The starting design was a 74-residue minibinder that laid two helices against the strands and loops of its target, a DUF4189 domain-containing protein from Prochlorococcus.

Target sequence: MAPQRLLYRLVALDGTPHPVLDAPYESEEAALAAAKNWCDGQGLKCSISQRAIGVEVMTRSGSWRTVGYPRN

Starting binder: NLSPAARRRSLRIVRMHIRIHERIHRRIRRKLRALRAAGATNSAEGRRLIRNLFRKASILRELSRMEDALLAQQ

Folding the sequences together gives this model.
């Protein structure tokens, strides 16, 4: 049985799967770290409009809820 | 502490607002997809939509914290 409330994903601004970071993450912290590390490695600022990354968590009903768009 | 009835009413209201703002957030994403297909994400409209997207995400995060607080109250 999978851990509760631990499935997160990373998406592009428009909600499509992120082209590189499209993977399951086991915590919000892991998703945020992956997004930050990707942006830092590319010389990008996550808060720059078209490069921002969305973090989502799966609800109990199987839908995705937006957690936020990480900055810096 | 809220009474059980007051807690249930507050949860209904918070959840209603979450649904409303989630719907708006999804609509903004659809518009951004259309702009991306047209190569216009870095237009004035695209920048406006992205600002509104961030605003809705902030509202949703705050509502989610309110929901969590109400759920933690027994």
């Amino acid at each position: 049985m999978a851990p509760q409330r631990l499935l997160y994903r990373l998406v592009a601004l428009d909600g499509t799967p992120h082209p590189v970071l499209d993977a399951p993450y086991e915590s919000e912290e892991a998703a945020l770290a992956a997004a930050k590390n990707w942006c830092d490695g590319q010389g990008l600022k996550c808060s720059i409009s078209q490069r921002a990354i969305g973090v989502e968590v799966m609800t109990r009903s199987g839908s995705w809820r937006t957690v936020g768009y990480p900055r810096n | 502490n809220l009474s059980p009835a007051a807690r249930r009413r507050s949860l209904r209201i918070v959840r209603m607002h979450i649904r409303i703002h989630e719907r708006i957030h999804r609509r903004i994403r659809r518009k951004l997809r259309a702009l991306r297909a047209a190569g216009a994400t870095n237009s004035a409209e695209g920048r406006r939509l992205i600002r509104n997207l961030f605003r809705k995400a902030s509202i949703l995060r705050e509502l989610s914290r309110m929901e969590d607080a109400l759920l933690a109250q027994q």

On the binder's first helix, R29, R33 and R36 met the target loop around D14, while H25 lay by target T66 and E22 paired with target R65. On the second, I50, L53, F54 and A57 covered a patch around target L13 and Y69, and E67 also reached R65. All structures and binding changes described here were computed, not measured.

The first trial was H25->F/R29->M. Binder H25 had rested on target T66 and hydrogen-bonded to Y69. Binder R29 had lain against target D14 and G15, formed a salt bridge with E56, and hydrogen-bonded to Y69 and the L13 backbone. The predicted effect on binding was strongly negative. The variant could not be placed reliably on the target. Neither new side chain could replace the hydrogen bonding to Y69, which may have contributed.

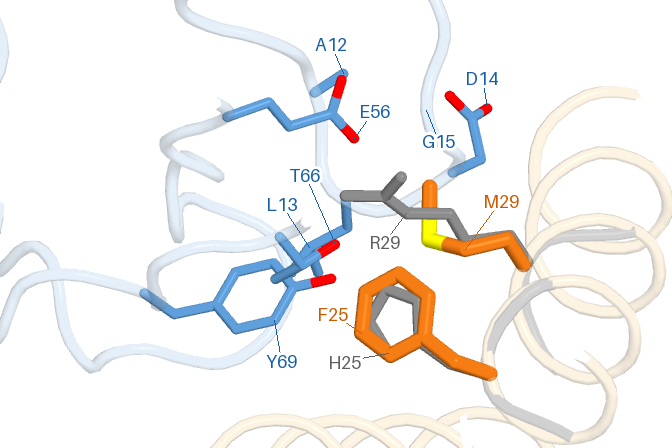
R29->M/H25->F overlaid on the earlier pose near target L13, D14, T66 and Y69, with old side chains gray, new ones orange and target residues blue. Throughout, dashed lines are the polar contacts of just the one model drawn; some don't hold up in repeat predictions, and the text doesn't count them.

Next, H25->E/R29->W changed the same neighbors of target Y69. With these replacements, the design became a much weaker binder in the prediction. Its position was uncertain. Tryptophan may have been too bulky beside the loop, or glutamate poorly suited to packing on target T66.

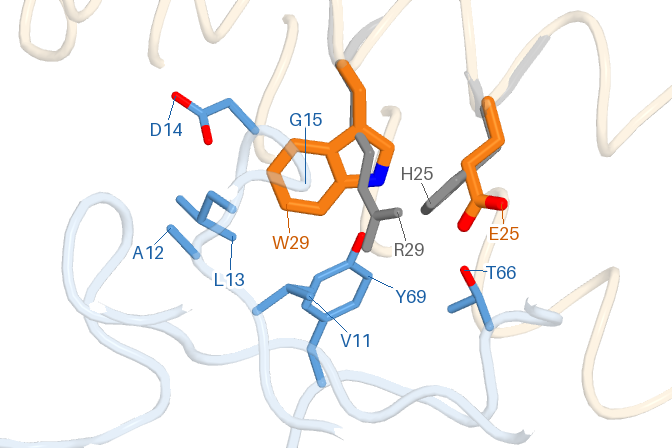
R29->W/H25->E overlaid on the earlier pose near target D14, T66 and Y69.

E22->M/R29->E replaced the binder's salt-bridge partners for target R65 and E56, respectively. The computed call was binding greatly weakened relative to the parent sequence, the best design so far. No dependable pose emerged. Glutamate at 29 would have faced the acidic target residues D14 and E56, so repulsion was plausible, though the loss of E22 could also have mattered.

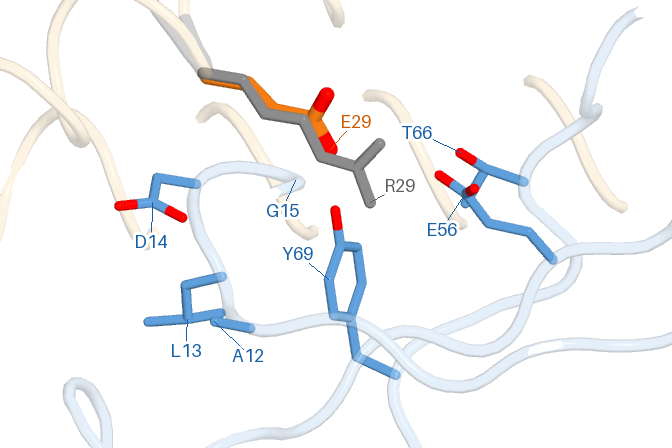
R29->E overlaid on the earlier pose near target D14, E56 and Y69.

E22->N/S64->R altered the binder's salt bridge to target R65 and a serine that only grazed that arginine. Predicted binding after the change was sharply reduced. The model settled on no clear arrangement. Removing a negative charge and adding a positive one probably made this region less welcoming to R65.

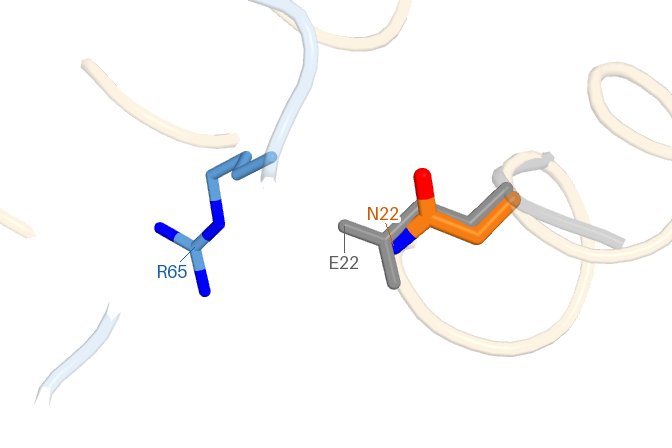
E22->N overlaid on the earlier pose beside target R65.

R29->H came alone, replacing the arginine that spanned the target's L13 to G15 loop, E56 and Y69. The result was a predicted gain over the parent sequence. Histidine gave up the E56 salt bridge but kept the loop packing and the hydrogen bonds to Y69 and the L13 backbone. Binder L32 now touched target D14, and binder F54 reached target R51. A compact polar ring apparently let the surfaces fit better, and H29 was carried forward.

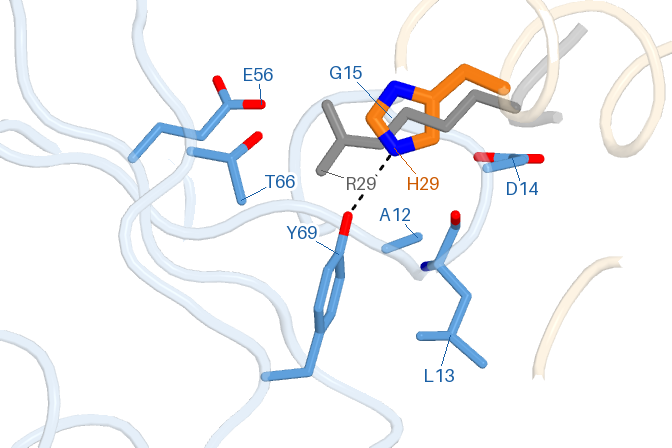
R29->H among target L13, D14, G15, E56 and Y69.

H25->I/S64->T followed. In the new parent sequence, binder H25 packed against and hydrogen-bonded to target T66 and Y69, while S64 still skimmed R65. The computed verdict was stabilizing for binding. I25 kept only the packing on T66, T64 stayed at the fringe of R65, and H29 lost its bond to the L13 backbone. However, binder E22 now packed against target R65, and binder L60 against R65 and T66. Better nonpolar contact may have outweighed the lost hydrogen bonds, though neither replacement could be credited alone. Both were kept.

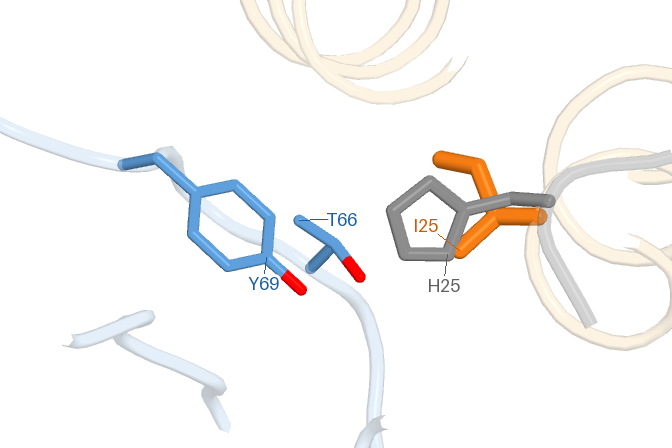
H25->I beside target T66 and Y69.

L71->Y changed a leucine near the binder's C-terminus that had no lasting contact with the target. Its modelled effect on binding was neutral. The tyrosine lay against target R60, and binder R61 picked up packing on target V67. These additions seemed to offer little, and the parent sequence kept its leucine.

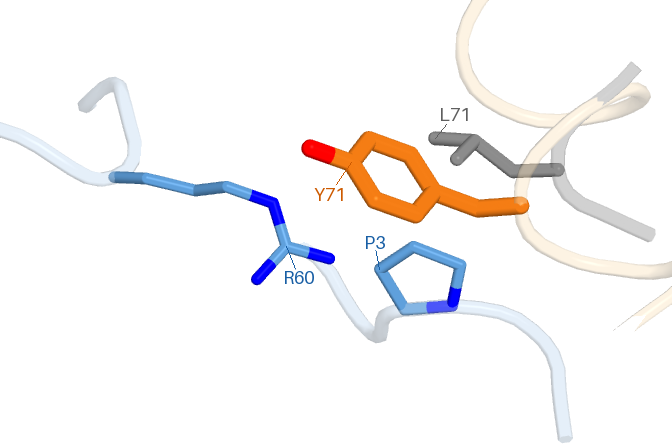
L71->Y with target P3 and R60.

R61->F replaced a binder arginine that formed a salt bridge with target E28 and a hydrogen bond to the V67 backbone. Once it was introduced, the design was predicted to bind far more weakly. Phenylalanine hardly reached V67. It seemed to bring rigid bulk to a spot with little packing to offer, without the polar contacts that had accommodated arginine.

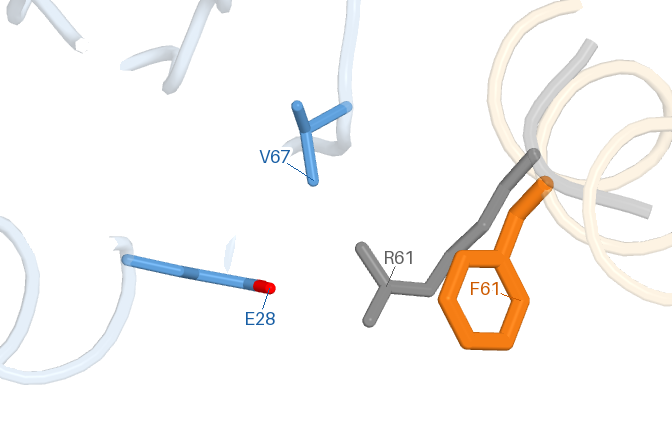
R61->F near target E28 and V67.

A57->N enlarged a binder alanine that sat against target Y69. The prediction showed binding much weakened relative to the parent sequence. Asparagine touched both T66 and Y69, but binder I25 lost its hold on T66. The larger, polar side chain probably crowded a place where the helix needed to lie close.

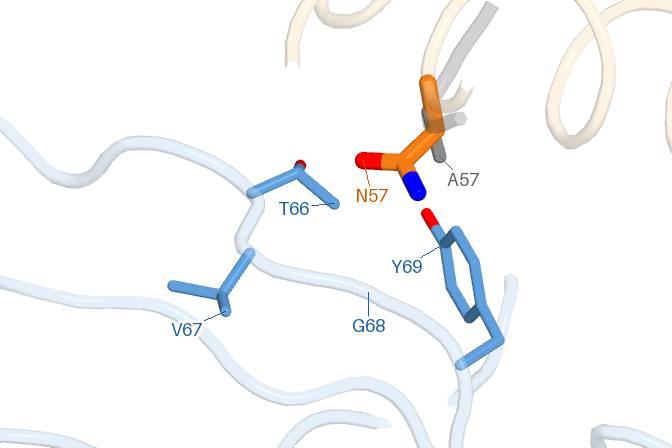
A57->N beside target T66, V67, G68 and Y69.

I25->L/F54->N changed the binder's isoleucine on target T66 and its phenylalanine on target L13, R51 and Y69. Computed binding fell steeply. The variant had no trustworthy placement. Losing the broad aromatic surface was a likely cause, although leucine's different branching could have contributed.

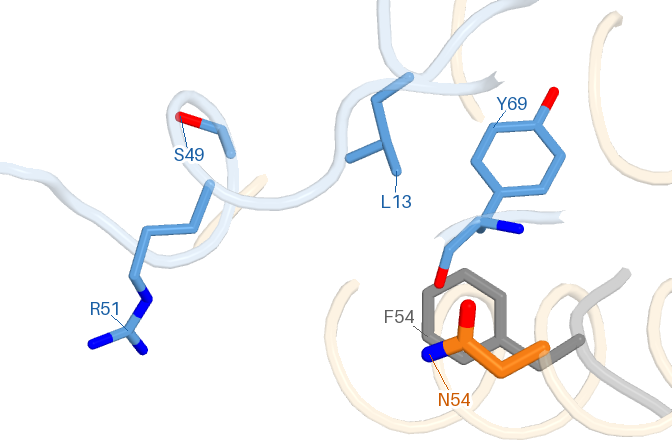
F54->N overlaid on the earlier pose near target L13, R51 and Y69.

R61->G/E67->Q removed the binder arginine that held target E28 and the V67 backbone, along with a glutamate that paired with target R65. The outcome was a gain in predicted binding over the parent sequence. G61 made only glancing contact with V67, and Q67 hydrogen-bonded to R65. Binder A57 gained packing on target G68 and binder T64 on V67, while binder L60 left T66. Shedding a side chain may have let the helix settle closer, though glutamine's share was not separable. Evidently neither salt bridge was indispensable, and both replacements joined the parent sequence.

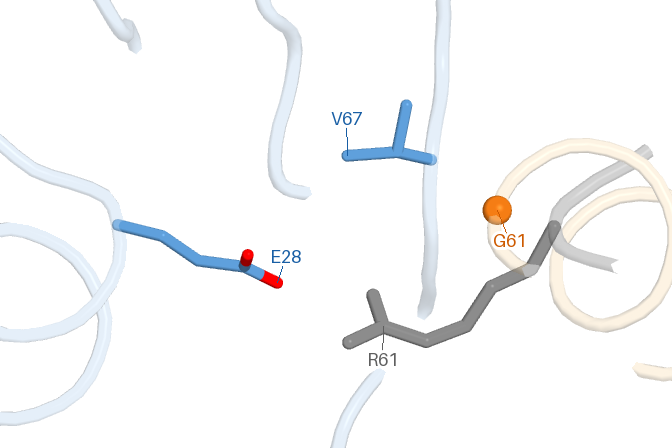
R61->G near target E28 and V67.

L60->H/G61->Y changed the binder leucine lying on target R65 and the glycine beside V67. The predicted verdict was strongly destabilizing. H60 still packed on R65 and bonded to the T66 backbone, while Y61 scarcely met V67. Binder I18 lost its packing on R65, E22 its salt bridge to it, and A57 its contact with target G68. The added rings may have disturbed the close fit of both helices.

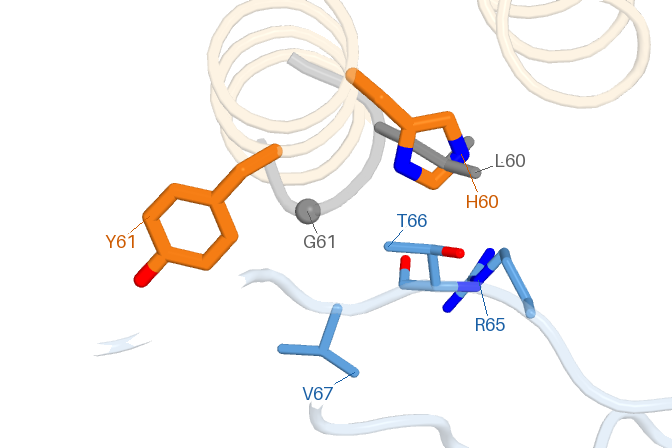
L60->H/G61->Y near target R65, T66 and V67.

A57->D put an acid in place of the binder alanine, which by now rested on both target G68 and Y69. The expected effect on binding was heavily negative. No convincing complex was found. As with asparagine, extra size probably hurt, and burying a charge would have added to the cost.

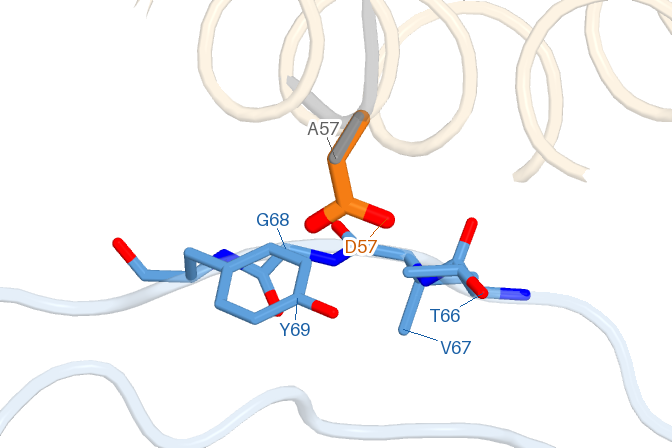
A57->D overlaid on the earlier pose near target G68 and Y69.

H29->N replaced the binder histidine that packed on target D14 and G15 and hydrogen-bonded to Y69. This made the design a far weaker binder in the model. Its pose was unresolved. Asparagine can form hydrogen bonds too, so histidine's reach and flat ring presumably mattered as well as its polarity.

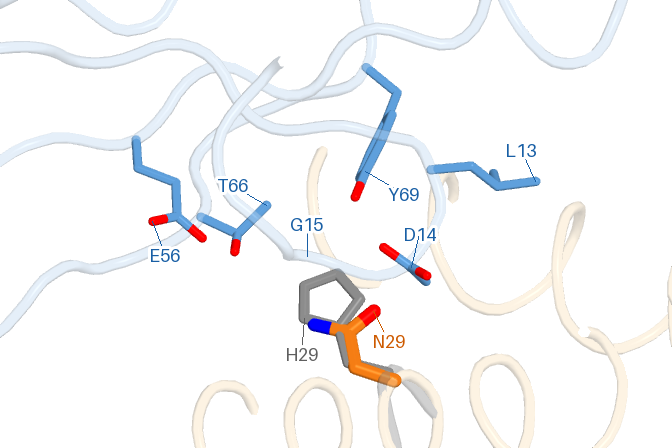
H29->N overlaid on the earlier pose near target D14, G15 and Y69.

L60->F exchanged the binder leucine on target R65 for an aromatic residue. Binding was predicted to be greatly weakened relative to the parent sequence. Phenylalanine contacted R65 and T66, but binder I18 and E22 stopped packing on R65, and I25 came off T66. The ring appeared to win its own contact at the first helix's expense.

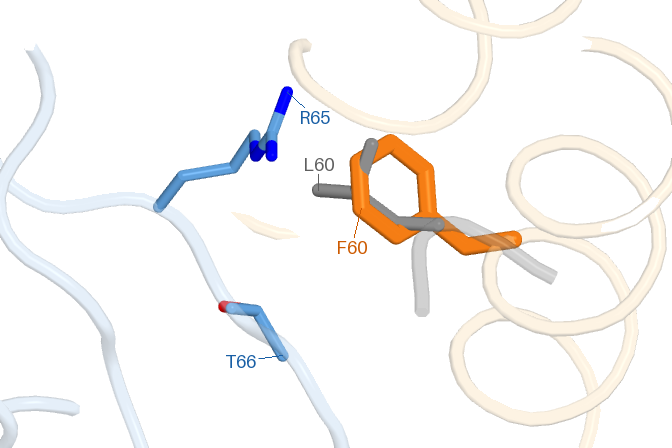
L60->F beside target R65 and T66.

L60->M/D68->H changed that same leucine on target R65, plus a binder aspartate with no consistent target contact. Predicted binding afterward was severely reduced. The variant could not be positioned with confidence. Methionine may have lacked leucine's fit, but the contacts did not explain the loss, and a role for H68 remained possible.

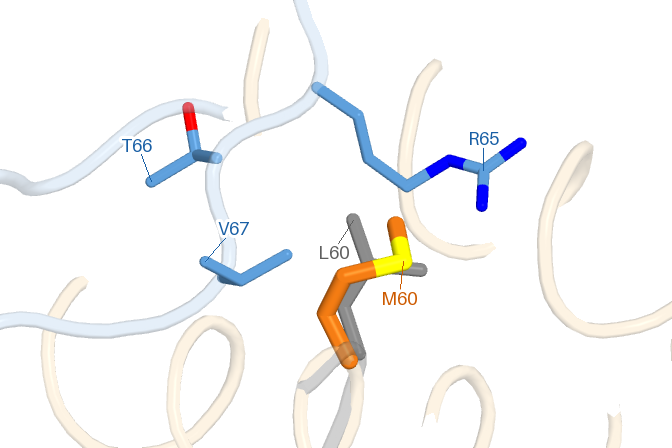
L60->M overlaid on the earlier pose near target R65, T66 and V67.

The best design overall carried H25->I/R29->H/R61->G/S64->T/E67->Q. It had a confidently modelled interface and was predicted to bind far better than the start.

Final binder: NLSPAARRRSLRIVRMHIRIHERIIRRIHRKLRALRAAGATNSAEGRRLIRNLFRKASILGELTRMQDALLAQQ

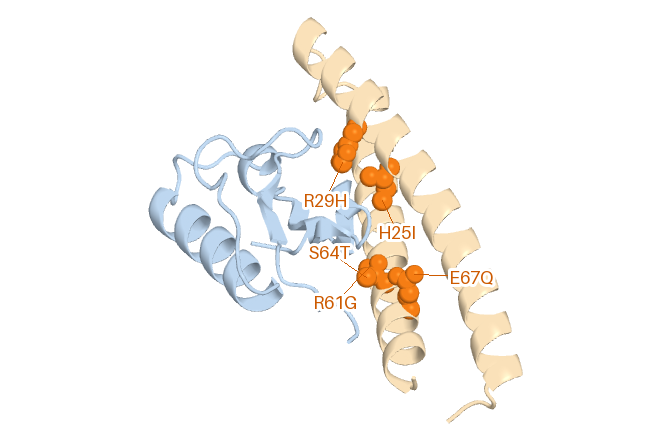
The whole final complex, with the target pale blue, the binder pale orange and the side chains that differ from the start as orange spheres.

For this target, the predictions favored a close fit over extra contacts. At the D14 loop, they favored histidine at binder position 29, lying on target D14 and G15 and hydrogen-bonding to Y69. Asparagine there fared badly, as did paired replacements containing methionine, tryptophan or glutamate. Binder L32, R33 and R36 also engaged D14, though they were never varied.

Around target L13, G68 and Y69, the favored surface was nonpolar: binder I50 and L53, an aromatic at 54, and a small alanine at 57. Target T66 was well served by isoleucine at 25. Target R65 was best surrounded by binder I18 and L60, an acid at 22, and neutral hydrogen-bonding partners at 64 and 67, with glycine at 61 nearby. Several of these preferences rested on paired replacements and were less certain.

The predictions argued against larger polar residues at binder position 57, rings at 60 or 61, and a more positive surface facing target R65. Salt bridges to target E56 and E28 could be spared, while new contacts that came with the loss of neighboring packing went with weaker predicted binding.